# Antibody loops against a Rhodobacterales LprI domain protein

The target is a lysozyme inhibitor LprI N-terminal domain-containing protein from Rhodobacterales, possibly one domain of it: MAKLHHTLGTLCAALIWIAALSAPASGLPAAKRDLAYVFADCAGRMSAMMEFQWMFDGAASERTDVTITRFDVLIDATAGPEQTGRELLNWRIEAKMAQSRLLNLATFGQDERLRRQAARAAAQYVAHCEALLLG

The starting binder is an antibody Fv with a heavy and a light chain: VH: QVQLQQSGAELARPGASVKLSCKASGYTSRDYFSSWVKQRTGQGLEWIGENEPFNTSPYHNEKFRGKATLTADKSSSTAYVQLSSLTSEDSAVYFCARFDYHENTTYWGQGTLVTVSA VL: DVLMTQTPLSLPVSLGDQASISCRSSQSLVSRSGNTYLEWYLQKPGQSPKLLIYKVSNRVSGVPDRFSGSGSGTDFTLKISRVEAEDLGVYYCFQSSYPPYTFGGGTKLEIK

Co-folded model of the target and the binder:
Amino acid sequence: MAKLHHTLGTLCAALIWIAALSAPASGLPAAKRDLAYVFADCAGRMSAMMEFQWMFDGAASERTDVTITRFDVLIDATAGPEQTGRELLNWRIEAKMAQSRLLNLATFGQDERLRRQAARAAAQYVAHCEALLLG
Amino acid sequence: QVQLQQSGAELARPGASVKLSCKASGYTSRDYFSSWVKQRTGQGLEWIGENEPFNTSPYHNEKFRGKATLTADKSSSTAYVQLSSLTSEDSAVYFCARFDYHENTTYWGQGTLVTVSA
Amino acid sequence: DVLMTQTPLSLPVSLGDQASISCRSSQSLVSRSGNTYLEWYLQKPGQSPKLLIYKVSNRVSGVPDRFSGSGSGTDFTLKISRVEAEDLGVYYCFQSSYPPYTFGGGTKLEIK
């Protein structure tokens, strides 16, 4: 009883928490939980990472490109008929721009505290997205 | 800037197939869709379908199911449409378009004229 | 399929006039995420279409501010505040909210 309640509560909270962290600023709550939108968000954030890495570490950029391709396959596998490719791409682009803002703040921001916070947030999104691929 | 260069005009007989190409040059982003659009002489625009270079399941307008097959080659940044079982109704200009949501714009090829005559 | 109805089919103007083109869809173009993927294109004779407006009201970079888009749901309008010679041609609305994606029938903007 208590073990089952804790496990179910933890999974639900993690899923909601993950969706909320991954979603574009304008997303609907239900859309934030759909796997196709979660994977599109990750494809977008990893695309920002890849472009940022290209400036500093081409090998890392190439590995990130492979990760993006894996998300593209997952998007295709989970998208329903109401989740058009254009809507998913728009979702992906919104996430990419959000991640780019974090990376720019982490690198070029003037306030050291905000730079560290942005760097931590950017890394958390990347870690979350990479964890989705370990299943 | 992305520029789209389409293959040359096609003259074909009824029942044949043609494969049209659309090659992108310039800086390439992976955040786009590649679309094909048909325009018969003096007529409006008709969307055939789309794919992205990383997507293995392109979408086709149901009207063109079995008529048009969309493929792409990421390494050469080239999109293709194959038109099969040609009839005179397939005579048109075929445009490729690239919807680049990162730049919030659409790039268009110059169009390829396909003429089907007996 | 979503039907896109443009009016008028032909719009004769004098240079400097205001022009207004209507596009009506057979169903709401609001997608599941709340976005409205309604675009406006201009095709000049012998040329490929050119995107002017995306997501109802956003001008593509480089498009003059005399072009404006508005509307919601099923009713959309493109306005040109002062028509110039370079604005002449056929205007199409296009929806990509629901497959199959569909163009309007076109509106020819031409000199009186």
């Amino acid at each position: 009883m208590a073990k089952l309640h804790h496990t179910l509560g933890t999974l639900c909270a993690a899923l909601i928490w993950i969706a909320a962290l991954s979603a574009p600023a304008s997303g609907l709550p239900a859309a934030k939980r759909d796997l196709a939108y979660v994977f599109a968000d990750c494809a977008g954030r990893m695309s920002a990472m890849m472009e940022f890495q290209w400036m500093f570490d081409g090998a890392a950029s190439e590995r990130t490109d492979v990760t993006i391709t894996r998300f593209d396959v997952l998007i295709d596998a989970t998208a329903g008929p109401e989740q058009t490719g254009r809507e998913l791409l728009n979702w992906r682009i919104e996430a990419k721009m959000a991640q780019s803002r974090l990376l720019n703040l982490a690198t070029f921001g003037q306030d050291e505290r905000l730079r560290r916070q942005a760097a931590r947030a950017a890394a958390q999104y990347v870690a979350h997205c990479e964890a989705l691929l370990l299943g | 800037q992305v520029q789209l260069q389409q293959s040359g005009a096609e003259l074909a007989r009824p029942g044949a197939s043609v494969k049209l190409s659309c090659k992108a040059s310039g800086y390439t982003s992976r955040d786009y869709f590649s679309s094909w659009v048909k325009q018969r002489t003096g007529q409006g625009l008709e969307w055939i379908g789309e794919n992205e270079p990383f997507n293995t399941s392109p979408y086709h307008n149901e009207k063109f199911r079995g008529k048009a097959t969309l493929t792409a080659d990421k390494s050469s940044s080239t999109a293709y449409v194959q038109l099969s079982s040609l009839t005179s109704e397939d005579s048109a200009v075929y445009f490729c378009a690239r919807f680049d949501y990162h730049e919030n714009t659409t790039y268009w090829g110059q169009g390829t004229l396909v003429t089907v005559s007996a | 399929d979503v039907l896109m109805t443009q009016t008028p089919l032909s719009l004769p103007v004098s240079l400097g006039d205001q022009a207004s083109i209507s596009c009506r869809s057979s169903q709401s173009l609001v997608s599941r995420s709340g976005n409205t993927y309604l675009e406006w294109y201009l095709q000049k004779p012998g040329q490929s279409p050119k995107l002017l407006i995306y997501k109802v009201s956003n001008r593509v970079s480089g498009v003059p501010d005399r072009f404006s888009g508005s509307g919601s749901g099923t009713d959309f309008t493109l306005k040109i505040s002062r028509v110039e010679a370079e604005d002449l041609g056929v205007y199409y609305c296009f929806q990509s909210s629901y497959p199959p994606y569909t163009f309007g029938g076109g509106t020819k903007l031409e000199i009186k």

The site is mostly helical. It includes the target's stretch from Gly85 to Met97, the loop just before it, and helical residues between Ser47 and Asp76. Numbering runs sequentially along each chain, without an antibody numbering scheme.

All structures here are modeled, so every effect on binding is a prediction and not a measurement. Each variant is built on the running best and compared with it. At first that is the starting design, which has no reliable modeled position on the target.

## The CDR3 loops and heavy CDR1

What does heavy His102 to Leu do in CDR3?

Prediction: Computed binding goes down. A polar ring gives way to a hydrophobic branch, but neither design docks convincingly, so contacts cannot explain the drop. His102 stays.

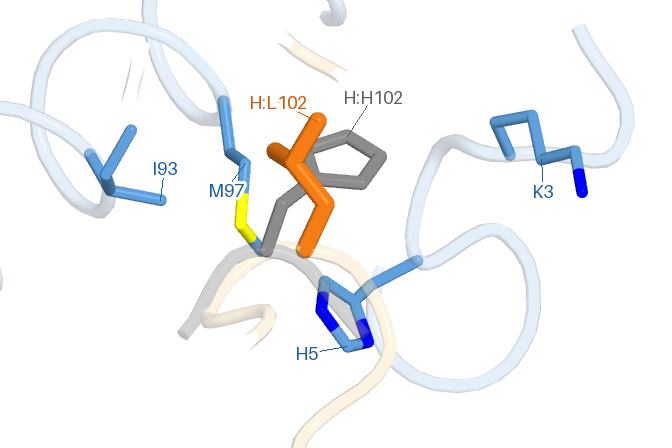
Heavy His102 to Leu near target Ile93 and Met97, with the old binder laid onto the new pose, the old side chain gray, the new one orange and target residues blue. These views use one predicted model apiece and draw its polar contacts as dashes; the discussion ignores those that don't recur across predictions.

How do heavy Phe99 to Asn and heavy His102 to Phe fare together?

Prediction: The pair is predicted to be deleterious. CDR3 loses a phenyl ring at one position and gains one at another. The pose remains uncertain, and neither swap can be blamed individually. Both are dropped.

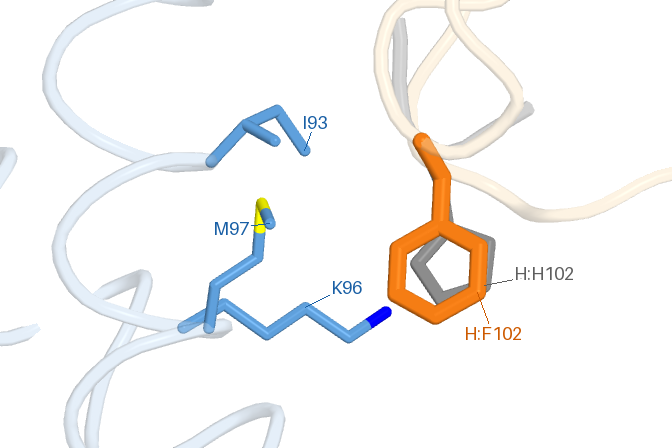
Heavy His102 to Phe, with target Ile93, Lys96 and Met97.

What about heavy Arg30 to Thr with heavy Asp31 to Asn, in CDR1?

Prediction: Predicted affinity decreases. Two neighboring charged side chains become neutral, but without a dependable pose no particular lost contact can be named. The starting design remains the running best.

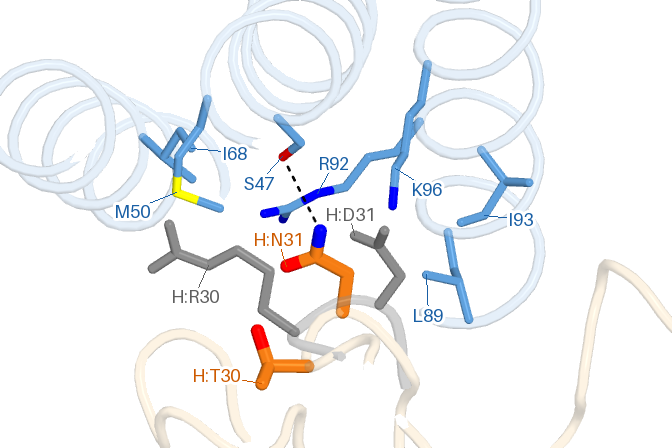
Heavy Arg30 to Thr and Asp31 to Asn, with target Ser47, Met50, Ile68, Arg92 and Lys96.

What follows from light Tyr101 to Arg, in CDR3?

Prediction: The swap is predicted to be neutral. Trading the aromatic ring for a positive charge leaves the docking unresolved, so it says little about this position's preferences. Tyr101 is kept.

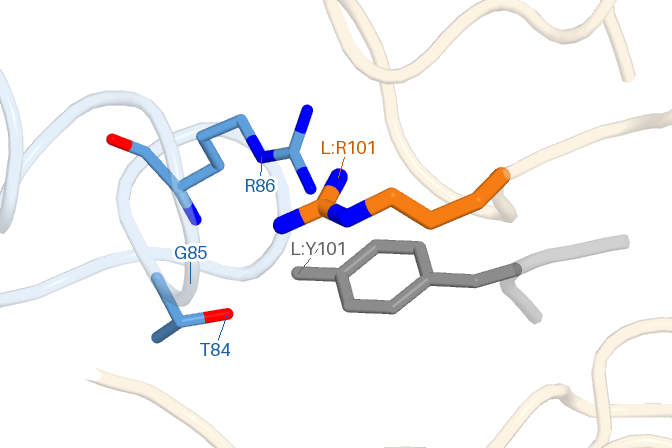
Light Tyr101 to Arg, with target Thr84, Gly85 and Arg86.

## Light and heavy loops around the target helices

What happens with light Tyr37 to Phe, in CDR1?

Prediction: Computed binding goes up, and this variant becomes the running best. The antibody now has a credible pose, in which light Phe37 rests against target Glu87 and Asn90. The swap removes only a hydroxyl, which may be awkward to accommodate there, though the lack of an earlier pose leaves that a guess.

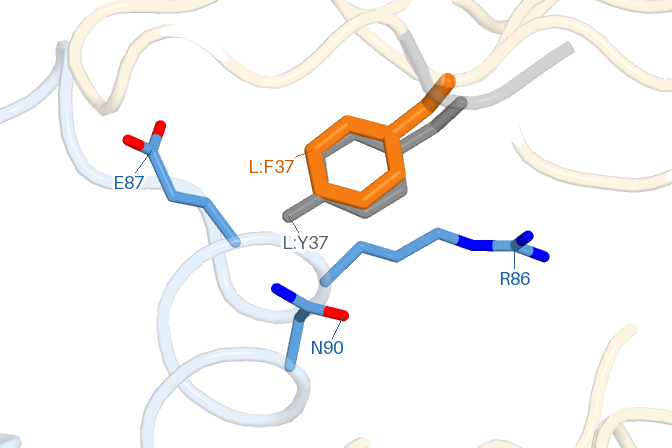
Light Tyr37 to Phe, with target Arg86, Glu87 and Asn90.

How does heavy His102 to Leu fare on this background?

Prediction: Predicted affinity is about unchanged. Histidine lies against target Ile93 and Lys96 and hydrogen bonds to the lysine, while leucine keeps only the Ile93 contact. That hydrogen bond therefore seems dispensable. The same swap is deleterious in the starting design, so its predicted effect depends on context. His102 stays.

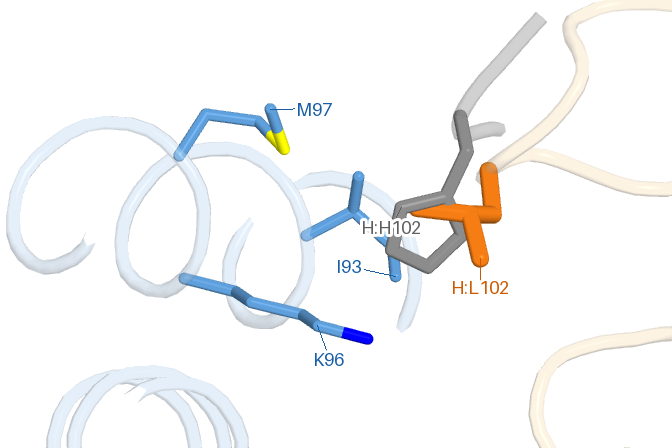
Heavy His102 to Leu, with target Ile93, Lys96 and Met97.

What does light Lys55 to Pro do in CDR2?

Prediction: It is predicted to be deleterious. Lysine hydrogen bonds to target Asn90 and forms a salt bridge with target Glu94, whereas proline makes no lasting contact. Losing those links is a likely cause, though proline also constrains the backbone.

Elsewhere, light Glu39 gains a salt bridge to target Arg86, while heavy Phe33 and Tyr59 lose their packing on target Gly85 and Thr84, respectively. Lys55 is retained.

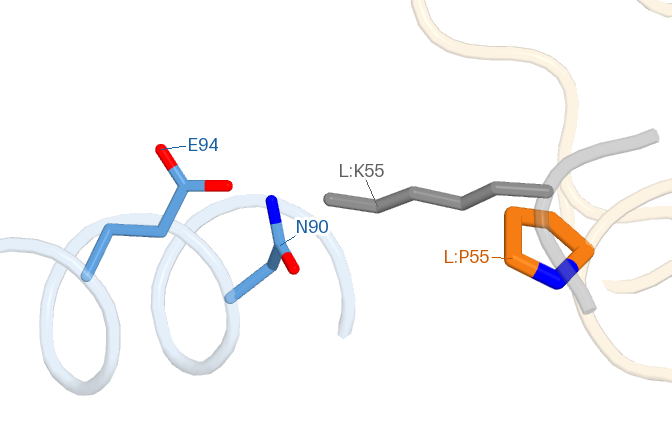
Light Lys55 to Pro, with target Asn90 and Glu94.

What is the effect of heavy Phe54 to Asp, in CDR2?

Prediction: Computed binding goes down. The ring covers target Asp72, Ile75 and Leu89. Aspartate gives up that packing and puts a negative charge near Asp72, and heavy Glu52 also ends up near target Asp76. Lost packing and repulsion probably outweigh a new hydrogen bond from heavy Tyr101 to the target's Arg86 backbone. Phe54 stays.

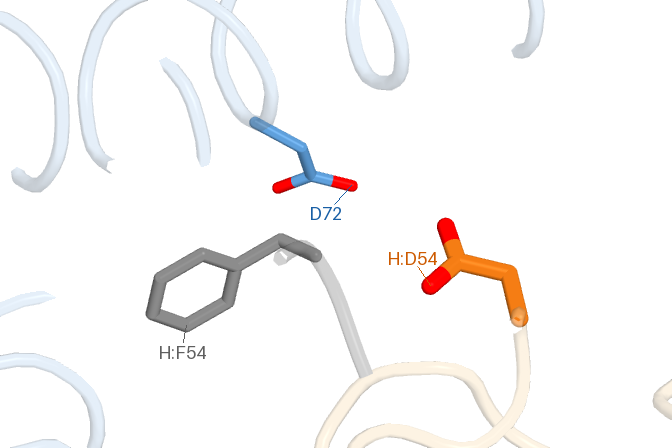
Heavy Phe54 to Asp beside target Asp72, with the old binder laid onto the new pose.

What about heavy His102 to Arg?

Prediction: Computed binding holds roughly level. Arginine forms a salt bridge with target Glu51, but it gives up histidine's contacts with target Ile93 and Lys96 and brings a positive charge close to that lysine. The gains and costs may cancel. The running best still carries only light Tyr37 to Phe.

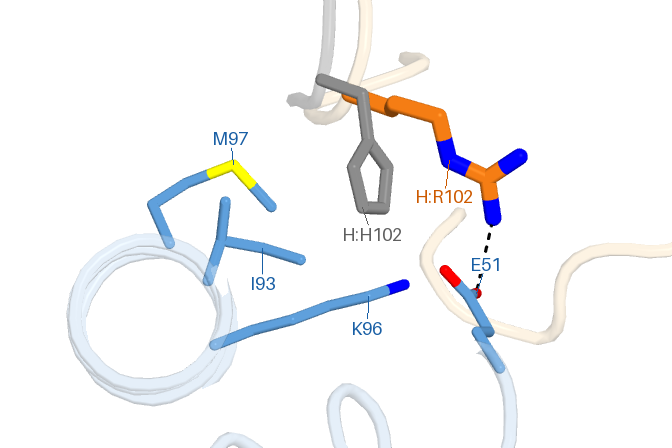
Heavy His102 to Arg, with target Glu51, Ile93, Lys96 and Met97.

## Position 33 in heavy CDR1

How does heavy Phe33 to Tyr fare?

Prediction: The swap is predicted to be neutral and is not kept. Phenylalanine sits against target Gly85, Arg86 and Leu89. Tyrosine keeps the last two and adds a hydrogen bond to Arg86. Light Phe94 also gains contact with Arg86, while heavy Tyr59 leaves target Thr84. An extra hydrogen bond need not bring a net gain.

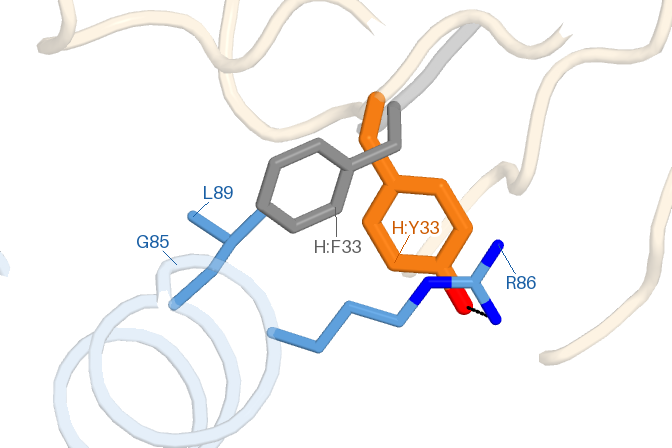
Heavy Phe33 to Tyr, with target Gly85, Arg86 and Leu89.

And heavy Phe33 to Asn?

Prediction: Predicted affinity increases, making this the running best. Asparagine only grazes target Arg86 and Leu89, so its own contacts do not explain the gain. Elsewhere, heavy Pro53 meets target Leu89, light Arg32 meets target Tyr37, and light Glu39 forms a salt bridge with target Arg86. Removing the bulky ring may let the surrounding loops settle better.

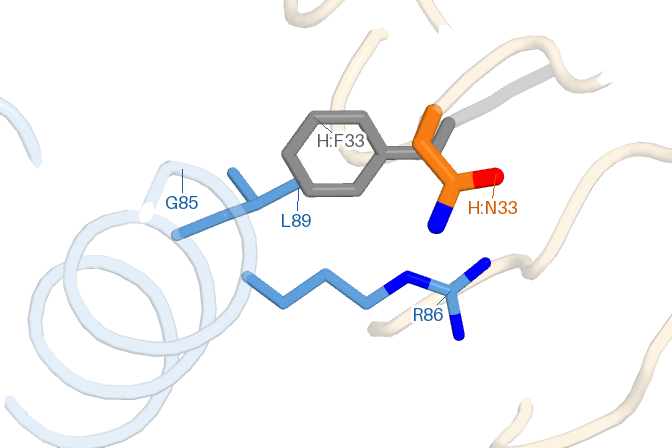
Heavy Phe33 to Asn, with target Gly85, Arg86 and Leu89.

From there, what does heavy Asn33 to Leu do?

Prediction: Computed binding stays about the same. Leucine packs more fully against target Arg86 and Leu89, and heavy Arg30 gains contact with target Arg92. However, heavy Glu50 and Phe54 lose their packing on target Arg86 and Gly85, respectively. Since leucine and asparagine are similar in size, size may matter more here than polarity. Asn33 stays.

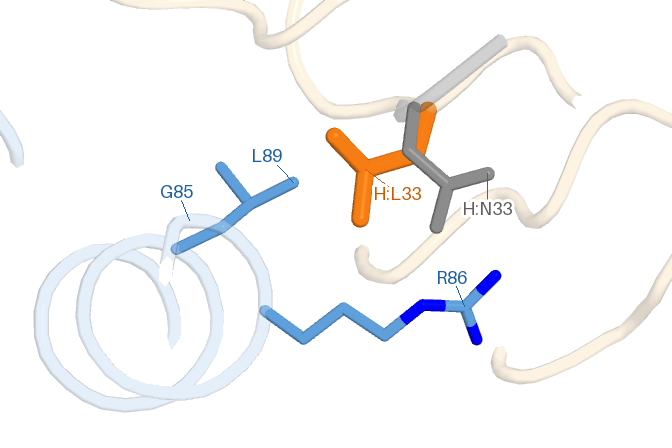
Heavy Asn33 to Leu, with target Gly85, Arg86 and Leu89.

## Heavy CDR3 and light CDR1

What comes of heavy Asn104 to Gly together with light Ser31 to Thr?

Prediction: Computed binding goes up sharply, and both swaps join the running best. Heavy position 104 has no persistent target contact in either form, and light position 31 hydrogen bonds to target Glu87 in both.

The contact changes lie elsewhere. Heavy Ser29, Arg30 and Asp31 gain hydrogen bonds to target Lys96, the Asp65 backbone and Ser47, respectively. Heavy Ser35 loses its hydrogen bond to target Arg86, and some packing on target Leu89 and Ile93 disappears. Glycine's flexibility or threonine's extra methyl may help reseat the antibody, but neither swap is tested alone.

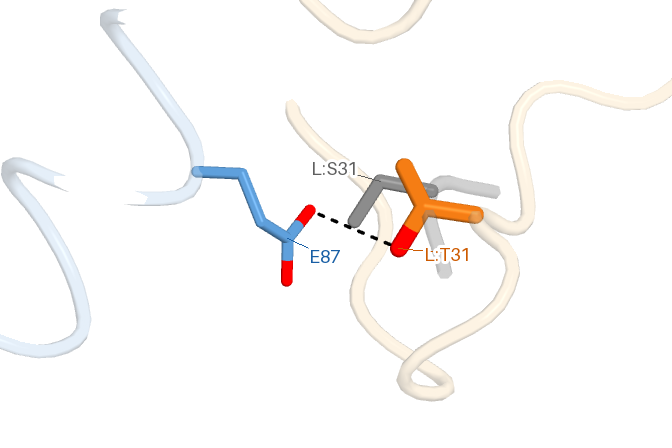
Light Ser31 to Thr, with target Glu87.

What about heavy Glu103 to Asp with light Ser33 to Thr?

Prediction: The pair is predicted to be neutral. Neither acid at heavy position 103 holds a steady target contact. Light Thr33 preserves serine's hydrogen bond to target Glu87 and adds packing on target Tyr37, Glu87 and Trp91, while heavy His102 loses touch with target Met97. These changes may offset each other, and neither swap is carried forward.

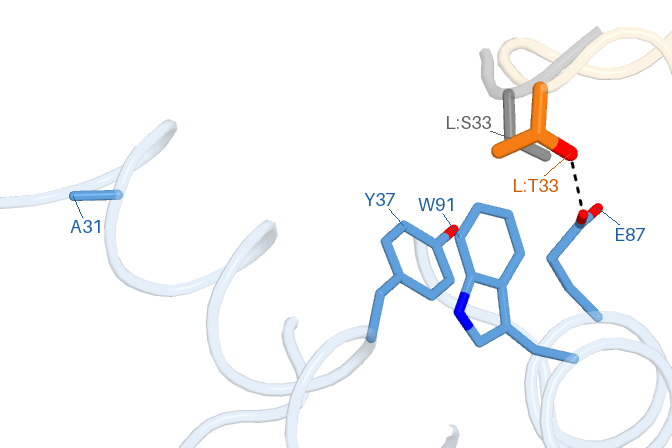
Light Ser33 to Thr, with target Ala31, Tyr37, Glu87 and Trp91.

## Heavy CDR1 and CDR2

What does heavy Asn33 to Ala do?

Prediction: Predicted affinity decreases. In the current running best, asparagine hydrogen bonds to the target's Gly85 backbone and rests on Leu89. Alanine merely brushes target Arg86 and Leu89. Hydrogen bonds from heavy Ser29 to target Lys96 and from light Asn35 to target Glu87 also disappear, although others form to target Asp76 and Glu87.

Alanine may be too small to hold this spot. With the earlier variants, this suggests a medium-sized side chain fits best. Asn33 is retained.

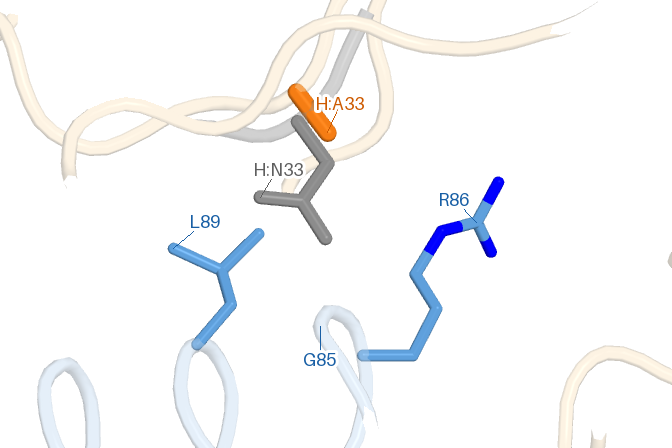
Heavy Asn33 to Ala, with target Gly85, Arg86 and Leu89.

How do heavy Ser29 to His and heavy Phe54 to Leu fare together?

Prediction: The combination is predicted to be deleterious and is dropped. Histidine loses serine's hydrogen bond to target Lys96 and only skims that residue and Glu51. Phenylalanine spans target Asp72, Ile75, Asp76 and Leu88, while leucine reaches only Asp72. Heavy Pro53 also leaves target Arg92, though heavy Tyr59 gains contact with target Thr84. Either swap, or both, could account for the decline.

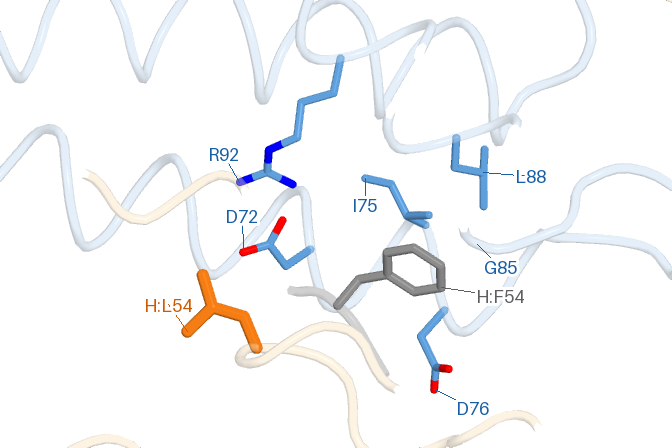
Heavy Phe54 to Leu, with target Asp72, Ile75, Asp76, Gly85, Leu88 and Arg92.

## What the target wants from a binder

The overall best carries heavy Phe33 to Asn, heavy Asn104 to Gly, light Ser31 to Thr and light Tyr37 to Phe. Its computed binding is far above that of the start, and its interface is modeled with moderate confidence.

Final sequence: VH: QVQLQQSGAELARPGASVKLSCKASGYTSRDYNSSWVKQRTGQGLEWIGENEPFNTSPYHNEKFRGKATLTADKSSSTAYVQLSSLTSEDSAVYFCARFDYHEGTTYWGQGTLVTVSA VL: DVLMTQTPLSLPVSLGDQASISCRSSQSLVTRSGNTFLEWYLQKPGQSPKLLIYKVSNRVSGVPDRFSGSGSGTDFTLKISRVEAEDLGVYYCFQSSYPPYTFGGGTKLEIK

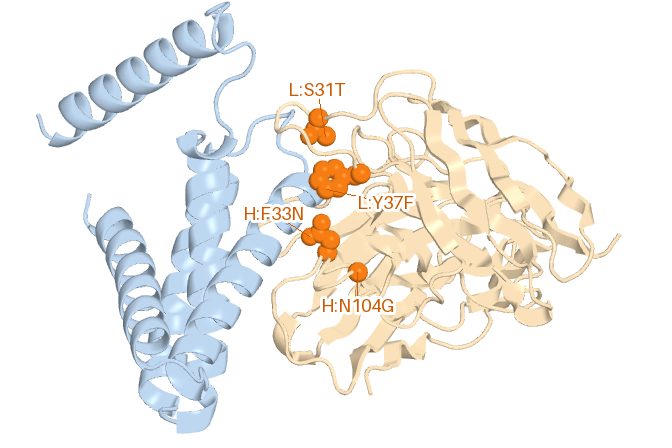
The whole final complex, with the target pale blue, the binder pale orange and side chains that differ from the start as orange spheres.

The predictions favor surrounding target Arg86 with acids and aromatic rings. Heavy Glu50 and light Glu39 form salt bridges to it, while heavy Phe99 and Tyr101 of both chains pack against it. Target Glu87 takes hydrogen bonds from small polar side chains at light 31, 33 and 35. Heavy Arg30 pairs with target Asp65 and Asp72, and heavy Asp31 with target Arg92 and Lys96, although each also lies near a like charge. These roles rest mainly on the modeled contacts.

Single swaps give firmer guidance. The predictions favor phenylalanine over tyrosine at light 37, lysine at light 55 facing target Asn90 and Glu94, and phenylalanine at heavy 54 over target Ile75. Heavy 33 suits a medium-sized residue such as asparagine or leucine beside target Leu89. Heavy Gly104 and light Thr31 are supported as a pair, and heavy 102 tolerates leucine or arginine once the antibody is docked.

The predictions argue against an acid at heavy 54 beside target Asp72, proline at light 55, and either an aromatic ring or alanine at heavy 33.